The binder covers a patch of a KTSC domain-containing protein from Bacillales where a largely hydrophobic helix face lies beside a short strand. It is a nanobody (VHH) of 116 residues. All structures and outcomes here come from computation, not from experiment.

Target sequence: MIYGTKLLETDTEIFIAALTKTPVYVWSLDSLGVYYQVNSGFIVKYTPDEVQIHPEQDSSMTKWYSRETNEFSIRF

Starting binder sequence: QLQLVESGGGLVQAGGSLRLSCTASGSTGAMAWFRQGPGKEREFVAVISTDGSETYYVDSVKGRFTISRDNAKNTLYLQMNSLKSEDTAVYYCAAADARAAYAGYWGKGTRVTVSS

Co-folded model of the target and the binder:
């Protein structure tokens, strides 16, 4: 569990966060499993392998994040 | 393009029961019910996973509402028991794309009115 937030582990959790337009954090992991970057935004799309995030500060640019190397969470 | 059609809404007395249905035009991923009460924003009610193995509910409906699905019929259900006046709302069906490429498909809603 990432401090001060709830991890989105299942497709249903990701789906609901997307539908409710709940702000999410994207926690990026390096090859050693160490967090090296945090981003925030809204879930636009997802597949079994990736989640597409629309950043809060750049409304025109979306980015895909691998579910293998990133974790997603909501702020309570 | 995926289409969702809700049915089963109506007028019911407090303490009563109602069953909502939502028929999808094709296969879906996860499905959910939302509702929008008078003067309120749309709120989450319940969600069910693609194969039906996982369900989640908002606290206010736990023990009273049951979400289920019949994938052979592309149909989502909401069994609503012990209805209260605060359950009065338009209920919306939502679905993910079957390929998990979420696009935010929504139905038109079905109205539920709970009289005291």
């Amino acid at each position: 569990m990432i401090y001060g937030t709830k991890l989105l582990e299942t497709d249903t959790e990701i789906f609901i966060a997307a539908l409710t337009k709940t702000p999410v954090y994207v926690w990026s992991l390096d090859s050693l499993g160490v967090y090296y970057q945090v981003n925030s935004g809204f879930i636009v799309k997802y597949t079994p392998d990736e989640v597409q995030i629309h950043p809060e500060q750049d409304s025109s640019m979306t980015k895909w994040y691998s579910r293998e190397t990133n974790e997603f969470s909501i702020r309570f | 393009q995926l289409q969702l059609v809700e049915s089963g809404g109506g007028l019911v007395q407090a303490g009563g029961s109602l069953r909502l249905s939502c028929t999808a035009s094709g296969s879906t991923g996860a499905m959910a019910w939302f509702r929008q009460g008078p003067g309120k924003e749309r709120e989450f009610v319940a969600v069910i996973s693609t194969d039906g193995s996982e369900t989640y509910y908002v606290d206010s409906v736990k023990g009273r509402f049951t979400i289920s699905r019949d994938n052979a019929k592309n149909t989502l259900y909401l069994q609503m028991n012990s209805l209260k006046s605060e359950d009065t709302a338009v209920y919306y069906c939502a679905a993910a794309d079957a390929r998990a490429a979420y696009a935010g498909y929504w139905g038109k809603g079905t109205r539920v009115t709970v009289s005291s």

Numbering runs sequentially along each chain and follows no antibody scheme. The target's helix presents Asp11, Thr12, Phe15, Ile16, Ala18, Leu19 and Thr20, and its strand presents Val44 through Thr47. Each round edits the incumbent, the best binder so far.

## Round 1: position 30

Would glutamate in place of Ala30 help or hurt the predicted interaction?

Result: Help, and this variant becomes the incumbent. Ala30 rests against target Phe15 alone. Glu30 also reaches target Asp11, Thr12 and Tyr46, and hydrogen bonds to the tyrosine. These gains apparently outweigh having its negative charge near that of Asp11.

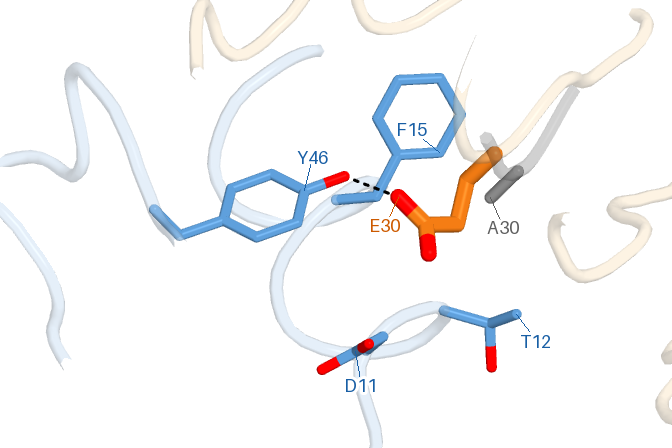
Glutamate (orange) in place of Ala30 (gray), with target Asp11, Thr12, Phe15 and Tyr46 in blue. In every panel, a dashed line is a polar contact in that particular model; the text goes by what most predictions agree on, which may be fewer bonds.

## Round 2: positions 30 and 103

Is alanine in place of Glu30, with glycine in place of Ala103, an improvement or a regression in predicted binding?

Result: A large regression. The variant cannot be placed reliably on the target. Losing the glutamate's hydrogen bond probably contributes, and glycine also removes a methyl group lying near both the target's helix and its strand.

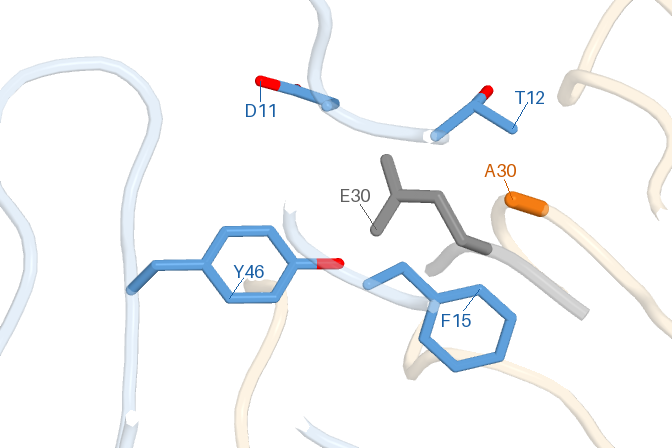
Alanine in place of Glu30, with target Asp11, Thr12, Phe15 and Tyr46.

## Round 3: positions 54 and 103

Would histidine in place of Glu54 and isoleucine in place of Ala103 be expected to raise or lower binding?

Result: Lower it, most likely. His54 gives up the glutamate's contact with target Thr10. Ile103 meets target Lys45 while binder Tyr102 loses it, suggesting that the larger side chain displaces its neighbour.

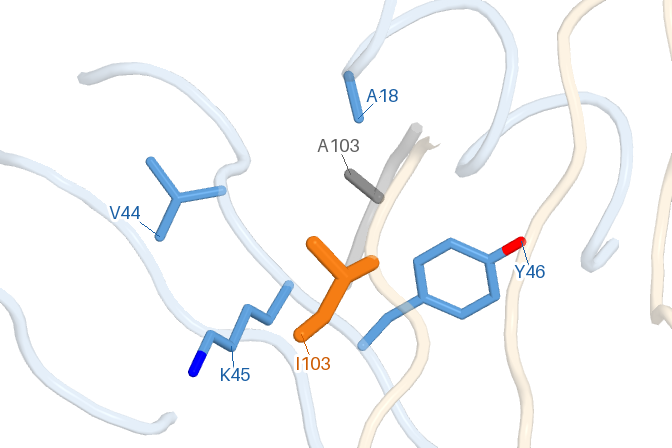
Isoleucine in place of Ala103, with target Ala18, Val44, Lys45 and Tyr46.

## Round 4: positions 30 and 31

Do proline in place of Glu30 and leucine in place of Met31 damage modelled binding?

Result: They do; it suffers greatly. Pro30 keeps target Thr12 and Phe15 but loses Asp11 and Tyr46, and its ring cannot supply the glutamate's hydrogen bond. Binder residue 31 only grazes Phe15 either way.

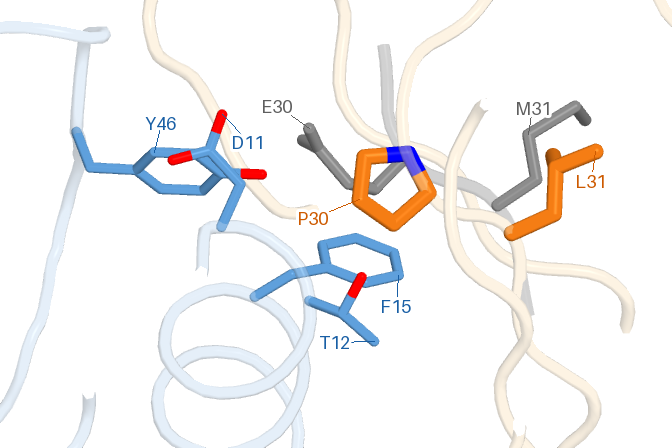
Proline in place of Glu30 and leucine in place of Met31, with target Phe15 and Tyr46.

## Round 5: position 32

With tryptophan in place of Ala32, does the binder gain or lose predicted affinity?

Result: It loses a great deal. Ala32 lightly touches target Phe15 and Ile16, whereas tryptophan leaves no dependable model of the complex. Its double ring is probably too large for the space against the helix.

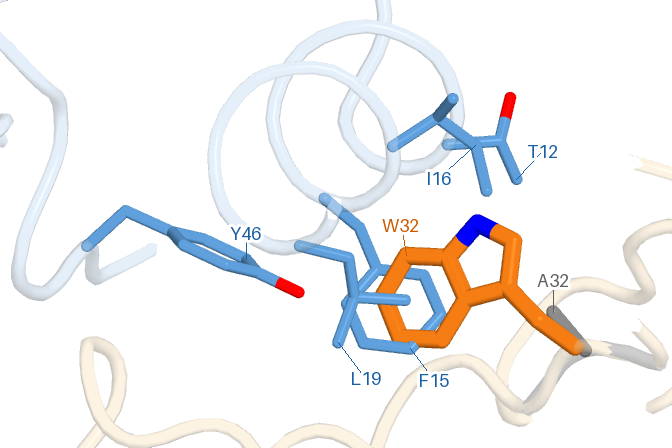
Tryptophan in place of Ala32, laid onto the earlier design's pose, with target Phe15, Ile16 and Leu19.

## Round 6: position 101

Would isoleucine in place of Ala101 help or hurt the computed interaction?

Result: Hurt. Ala101 skims the target strand, while Ile101 lies against target Tyr46 and Thr47, with a backbone hydrogen bond to Tyr46. These contacts look favorable and do not explain the decline.

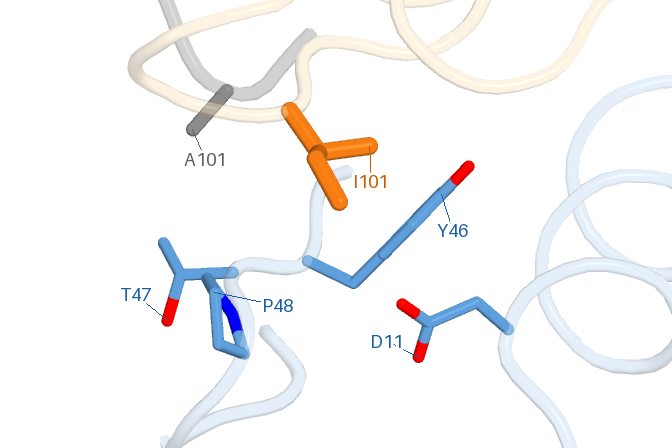
Isoleucine in place of Ala101, with target Tyr46, Thr47 and Pro48.

## Round 7: positions 30 and 103

For predicted binding, is proline in place of Glu30, with serine in place of Ala103, an improvement or a regression?

Result: A regression. Pro30 stays against the helix but loses target Tyr46, Ser103 makes only faint contact, and binder Ala94 parts from target Leu19. Binder Glu54 gains a hydrogen bond to target Thr10 but approaches the like charge of target Glu13.

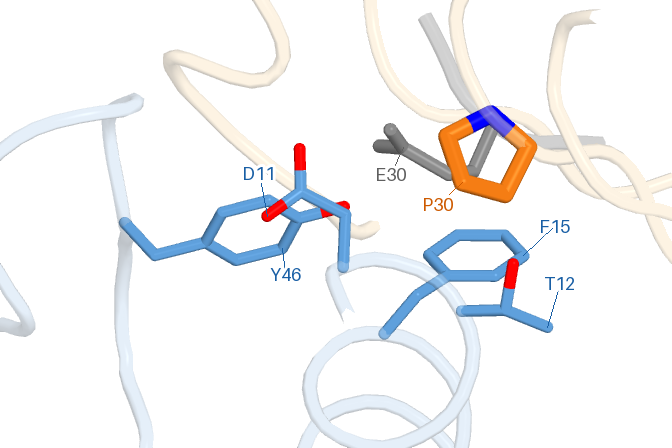
Proline in place of Glu30, with target Asp11, Thr12, Phe15 and Tyr46.

## Round 8: positions 30 and 31

Would proline in place of Glu30 and isoleucine in place of Met31 be expected to raise or lower binding?

Result: Lower it, most likely. Again the hydrogen bond to target Tyr46 disappears, and binder Ala94 loses target Leu19. Ile31, like methionine, only brushes target Phe15 and offers no evident compensation.

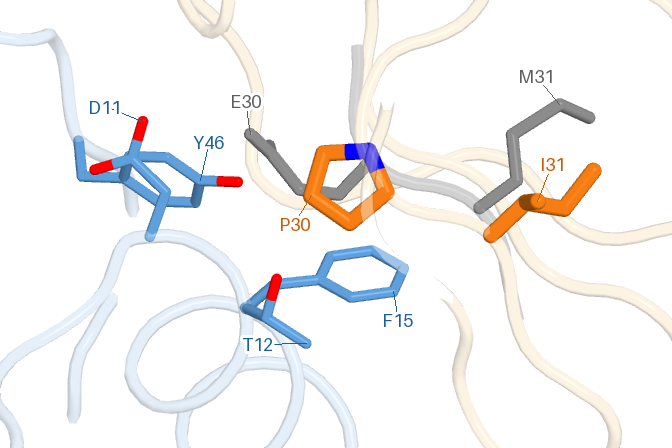
Proline in place of Glu30 and isoleucine in place of Met31, with target Phe15 and Tyr46.

## Round 9: positions 96 and 101

Do isoleucine in place of Ala96 and valine in place of Ala101 damage predicted binding?

Result: They do, severely. No trustworthy bound arrangement emerges. Ala96 already sits against target Phe15, so a branched replacement may crowd that ring, though the added bulk at 101 beside the strand could also matter.

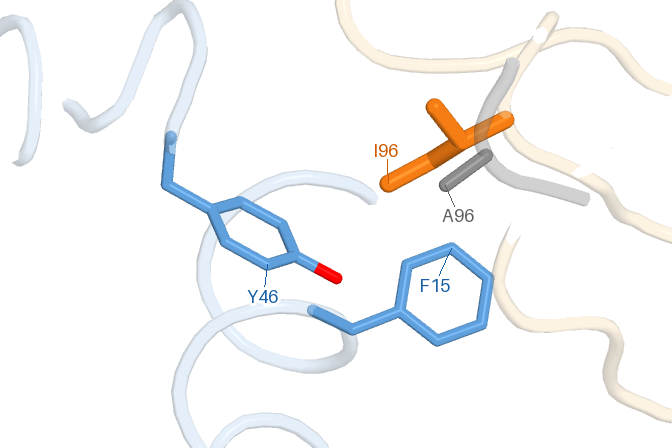
Isoleucine in place of Ala96, with target Phe15 and Tyr46.

## Round 10: positions 47 and 95

With threonine in place of Val47 and valine in place of Ala95, does the binder gain or lose computed affinity?

Result: It loses affinity. Val47 spans target Thr12, Phe15 and Ile16, but the threonine drops Phe15. Trading a methyl for a hydroxyl plausibly suits this greasy spot poorly. Binder residue 95 remains marginal to the interface.

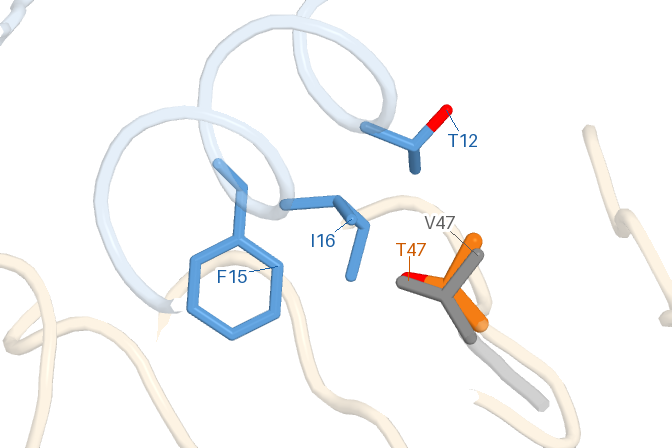
Threonine in place of Val47, with target Thr12, Phe15 and Ile16.

## Round 11: positions 56 and 95

Would tryptophan in place of Tyr56 and serine in place of Ala95 help or hurt the modelled interaction?

Result: Neither, really, so the incumbent stays. Trp56 touches target Thr12 more lightly than tyrosine does, residue 95 still grazes target Phe15, and binder Tyr102 loses target Lys45. Together these shifts seem to cost little.

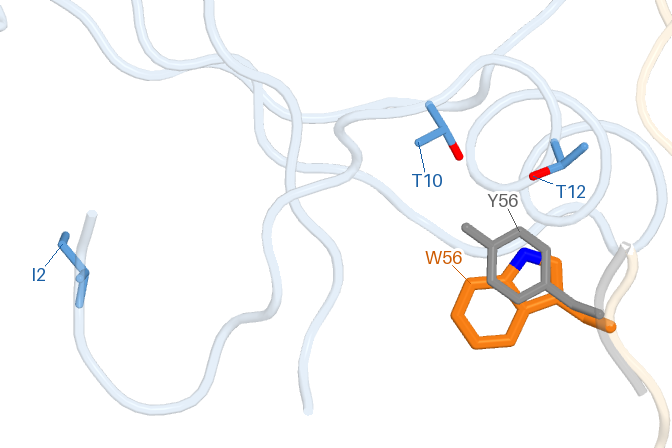
Tryptophan in place of Tyr56, with target Ile2, Thr10 and Thr12.

## Round 12: positions 32 and 101

Is valine in place of Ala32, with phenylalanine in place of Ala101, an improvement or a regression in predicted binding?

Result: A large regression. Ala32 lightly touches the target's helix and Ala101 its strand. With both enlarged, the binder's placement becomes uncertain. Crowding is plausible, but neither edit can be singled out.

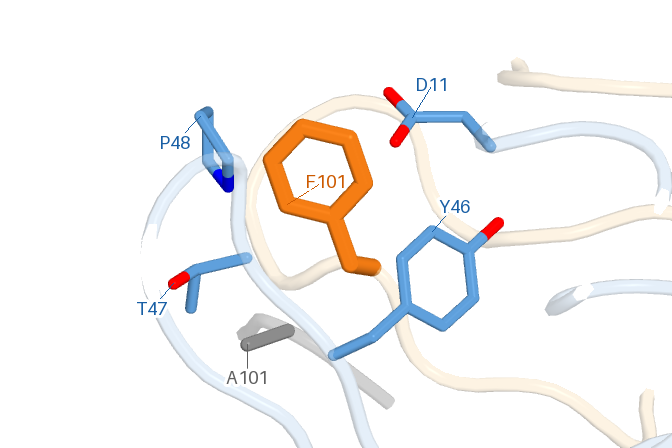
Phenylalanine in place of Ala101, with target Tyr46, Thr47 and Pro48.

## Round 13: positions 47 and 96

Would isoleucine in place of Val47 and valine in place of Ala96 be expected to raise or lower binding?

Result: Lower it sharply, most likely. The complex cannot be modelled with confidence. Both original residues already contact target Phe15, so enlarging them together may leave its ring too little room.

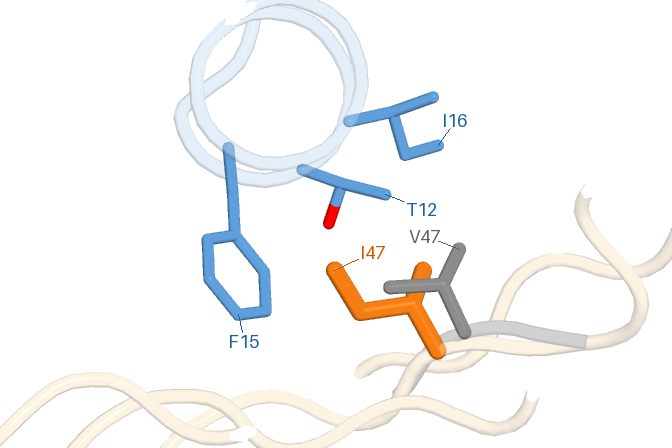
Isoleucine in place of Val47, with target Thr12, Phe15 and Ile16.

## Round 14: positions 29 and 50

Do arginine in place of Gly29 and tryptophan in place of Thr50 damage predicted binding?

Result: They don't; it improves, and both join the incumbent. Neither original residue has a lasting target contact. Arg29 forms a salt bridge with target Asp11, perhaps also easing that residue's repulsion of binder Glu30. Trp50 makes no consistent contact, but the pairing leaves each edit's share unknown.

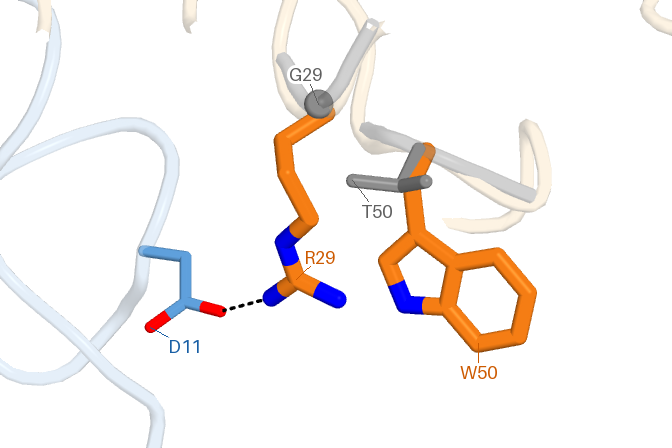
Arginine in place of Gly29 and tryptophan in place of Thr50, with target Asp11.

## Round 15: positions 96 and 103

With isoleucine in place of both Ala96 and Ala103, does the binder gain or lose modelled affinity?

Result: It loses a great deal. Ile96 meets the same target Phe15 and Tyr46 as alanine. Ile103 trades Phe15 for target Ala18, Leu19 and Val44 through Tyr46, while binder Ala101 stops packing against Tyr46. The extra bulk may unseat the binder's loop despite the wider contact.

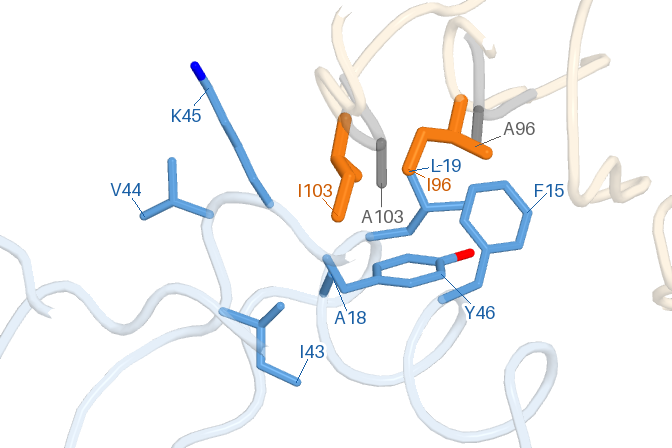
Isoleucine in place of Ala96 and Ala103, with target Phe15, Leu19, Val44 and Tyr46.

## Round 16: positions 32 and 100

Would threonine in place of Ala32 and aspartate in place of Ala100 help or hurt the predicted interaction?

Result: Help, and both are carried forward. Thr32 settles against target Phe15 and Ile16, apparently filling space that alanine leaves open. Asp100 only grazes target Lys45, although their charges are complementary. Nearby, binder Ala101 shifts its packing from target Tyr46 to Lys45. Binder Ala103 moves from Phe15 to Tyr46 and gains a backbone hydrogen bond with target Val44. Either edit could drive the gain.

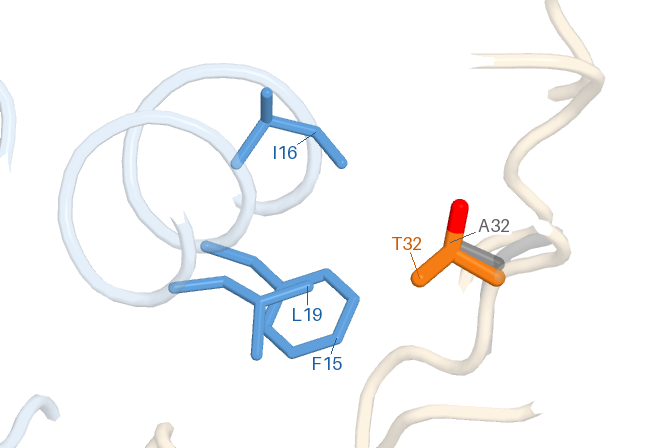
Threonine in place of Ala32, with target Phe15, Ile16 and Leu19.

## Round 17: positions 30 and 96

For computed binding, is proline in place of Glu30, with isoleucine in place of Ala96, an improvement or a regression?

Result: A large regression. No reliable complex remains to inspect. Both replaced residues contact target Phe15 and Tyr46, so the pair probably removes a hydrogen bond and adds crowding at the same spot.

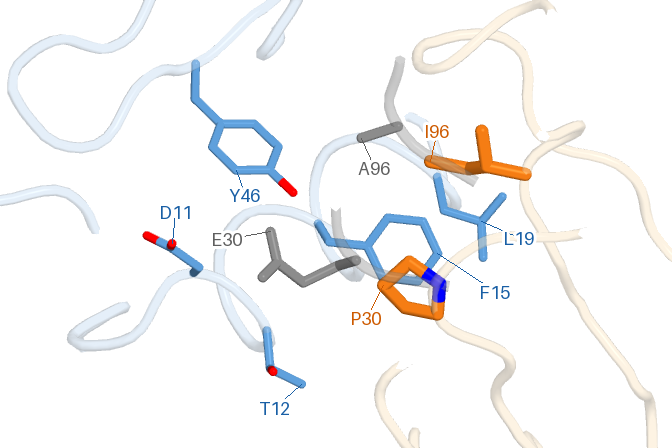
Proline in place of Glu30 and isoleucine in place of Ala96, with target Phe15 and Tyr46.

## Round 18: position 103

Would isoleucine in place of Ala103, alone, be expected to raise or lower binding?

Result: Lower it, most likely. Ile103 adds packing with target Phe15, Ala18 and Val44 but forfeits the backbone hydrogen bond to Val44. Binder Ala101 loses its backbone bond to target Tyr46, and binder Tyr102 loses target Val44 and Lys45. The larger side chain seems to pry the loop from the strand.

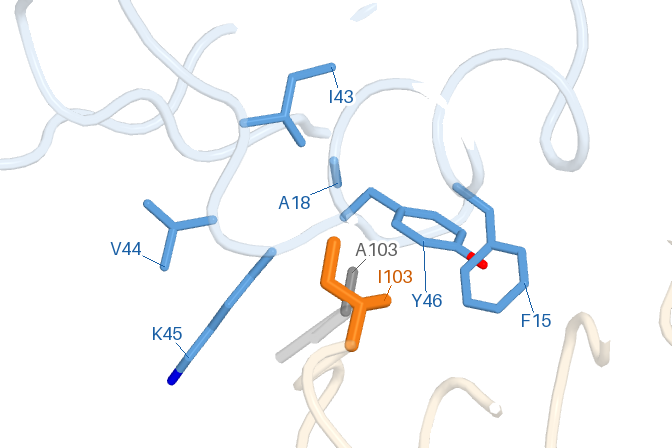
Isoleucine in place of Ala103, with target Phe15, Ala18, Val44 and Tyr46.

## Round 19: position 101

Does valine in place of Ala101 damage predicted binding?

Result: It doesn't; it holds about steady, and the incumbent stays. Val101 keeps the contact with target Lys45 and the backbone bond to target Tyr46, and reaches target Thr47 and Trp64 without clear benefit. This tolerance points toward Ile96 as the trouble in round 9, although the incumbent there differs.

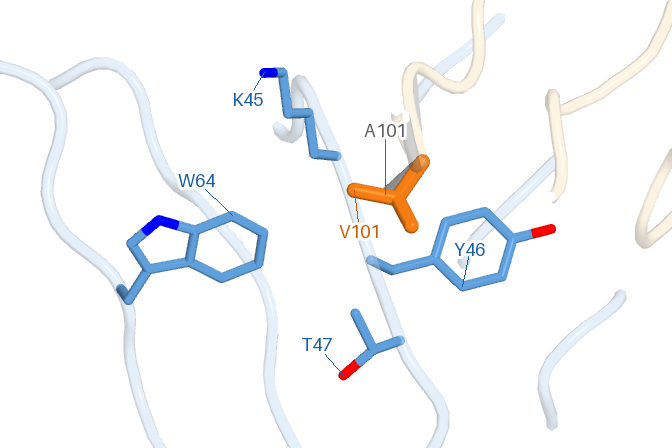
Valine in place of Ala101, with target Lys45, Tyr46, Thr47 and Trp64.

## What this target wants

The best design is the round 16 variant, carrying Arg29, Glu30, Thr32, Trp50 and Asp100. Its predicted binding is far better than the starting design's, and its interface is modelled with confidence.

Final binder sequence: QLQLVESGGGLVQAGGSLRLSCTASGSTREMTWFRQGPGKEREFVAVISWDGSETYYVDSVKGRFTISRDNAKNTLYLQMNSLKSEDTAVYYCAAADARDAYAGYWGKGTRVTVSS

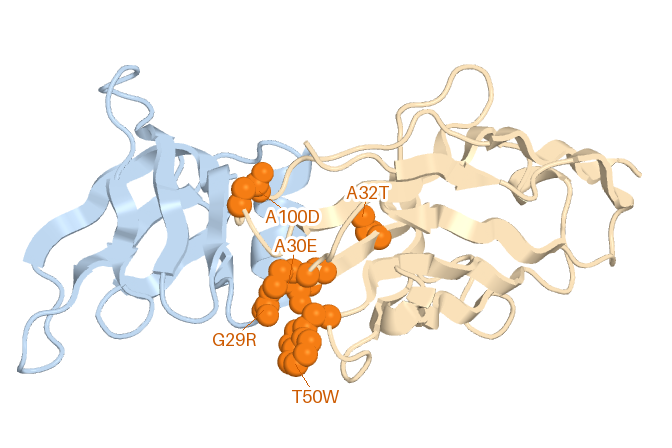
The final complex, with the target pale blue, the binder pale orange and side chains that differ from the start as orange spheres.

Against the target's helix, the predictions favor a snug, mostly hydrophobic surface. Binder Phe34, Phe44, Val47, Ala94, Ala96 and Trp106 cover target Phe15, Ile16 and Leu19, though only 47 and 96 are varied here. Alanine at 96 and valine at 47 fare best, and position 32 accommodates threonine but not tryptophan.

Near target Asp11, they favor binder Glu30, which hydrogen bonds to target Tyr46, with a positive Arg29 beside it. Only Glu30 shows its benefit alone, since the other retained edits arrive in pairs.

Along the strand, they favor backbone hydrogen bonds from binder 101 and 103 to target Tyr46 and Val44, with alanine or valine at 101, Tyr102 packing between them, and alanine at 103. They argue against proline at 30, added bulk at 96, and isoleucine at 101 or 103, even where the larger side chain touches more of the target.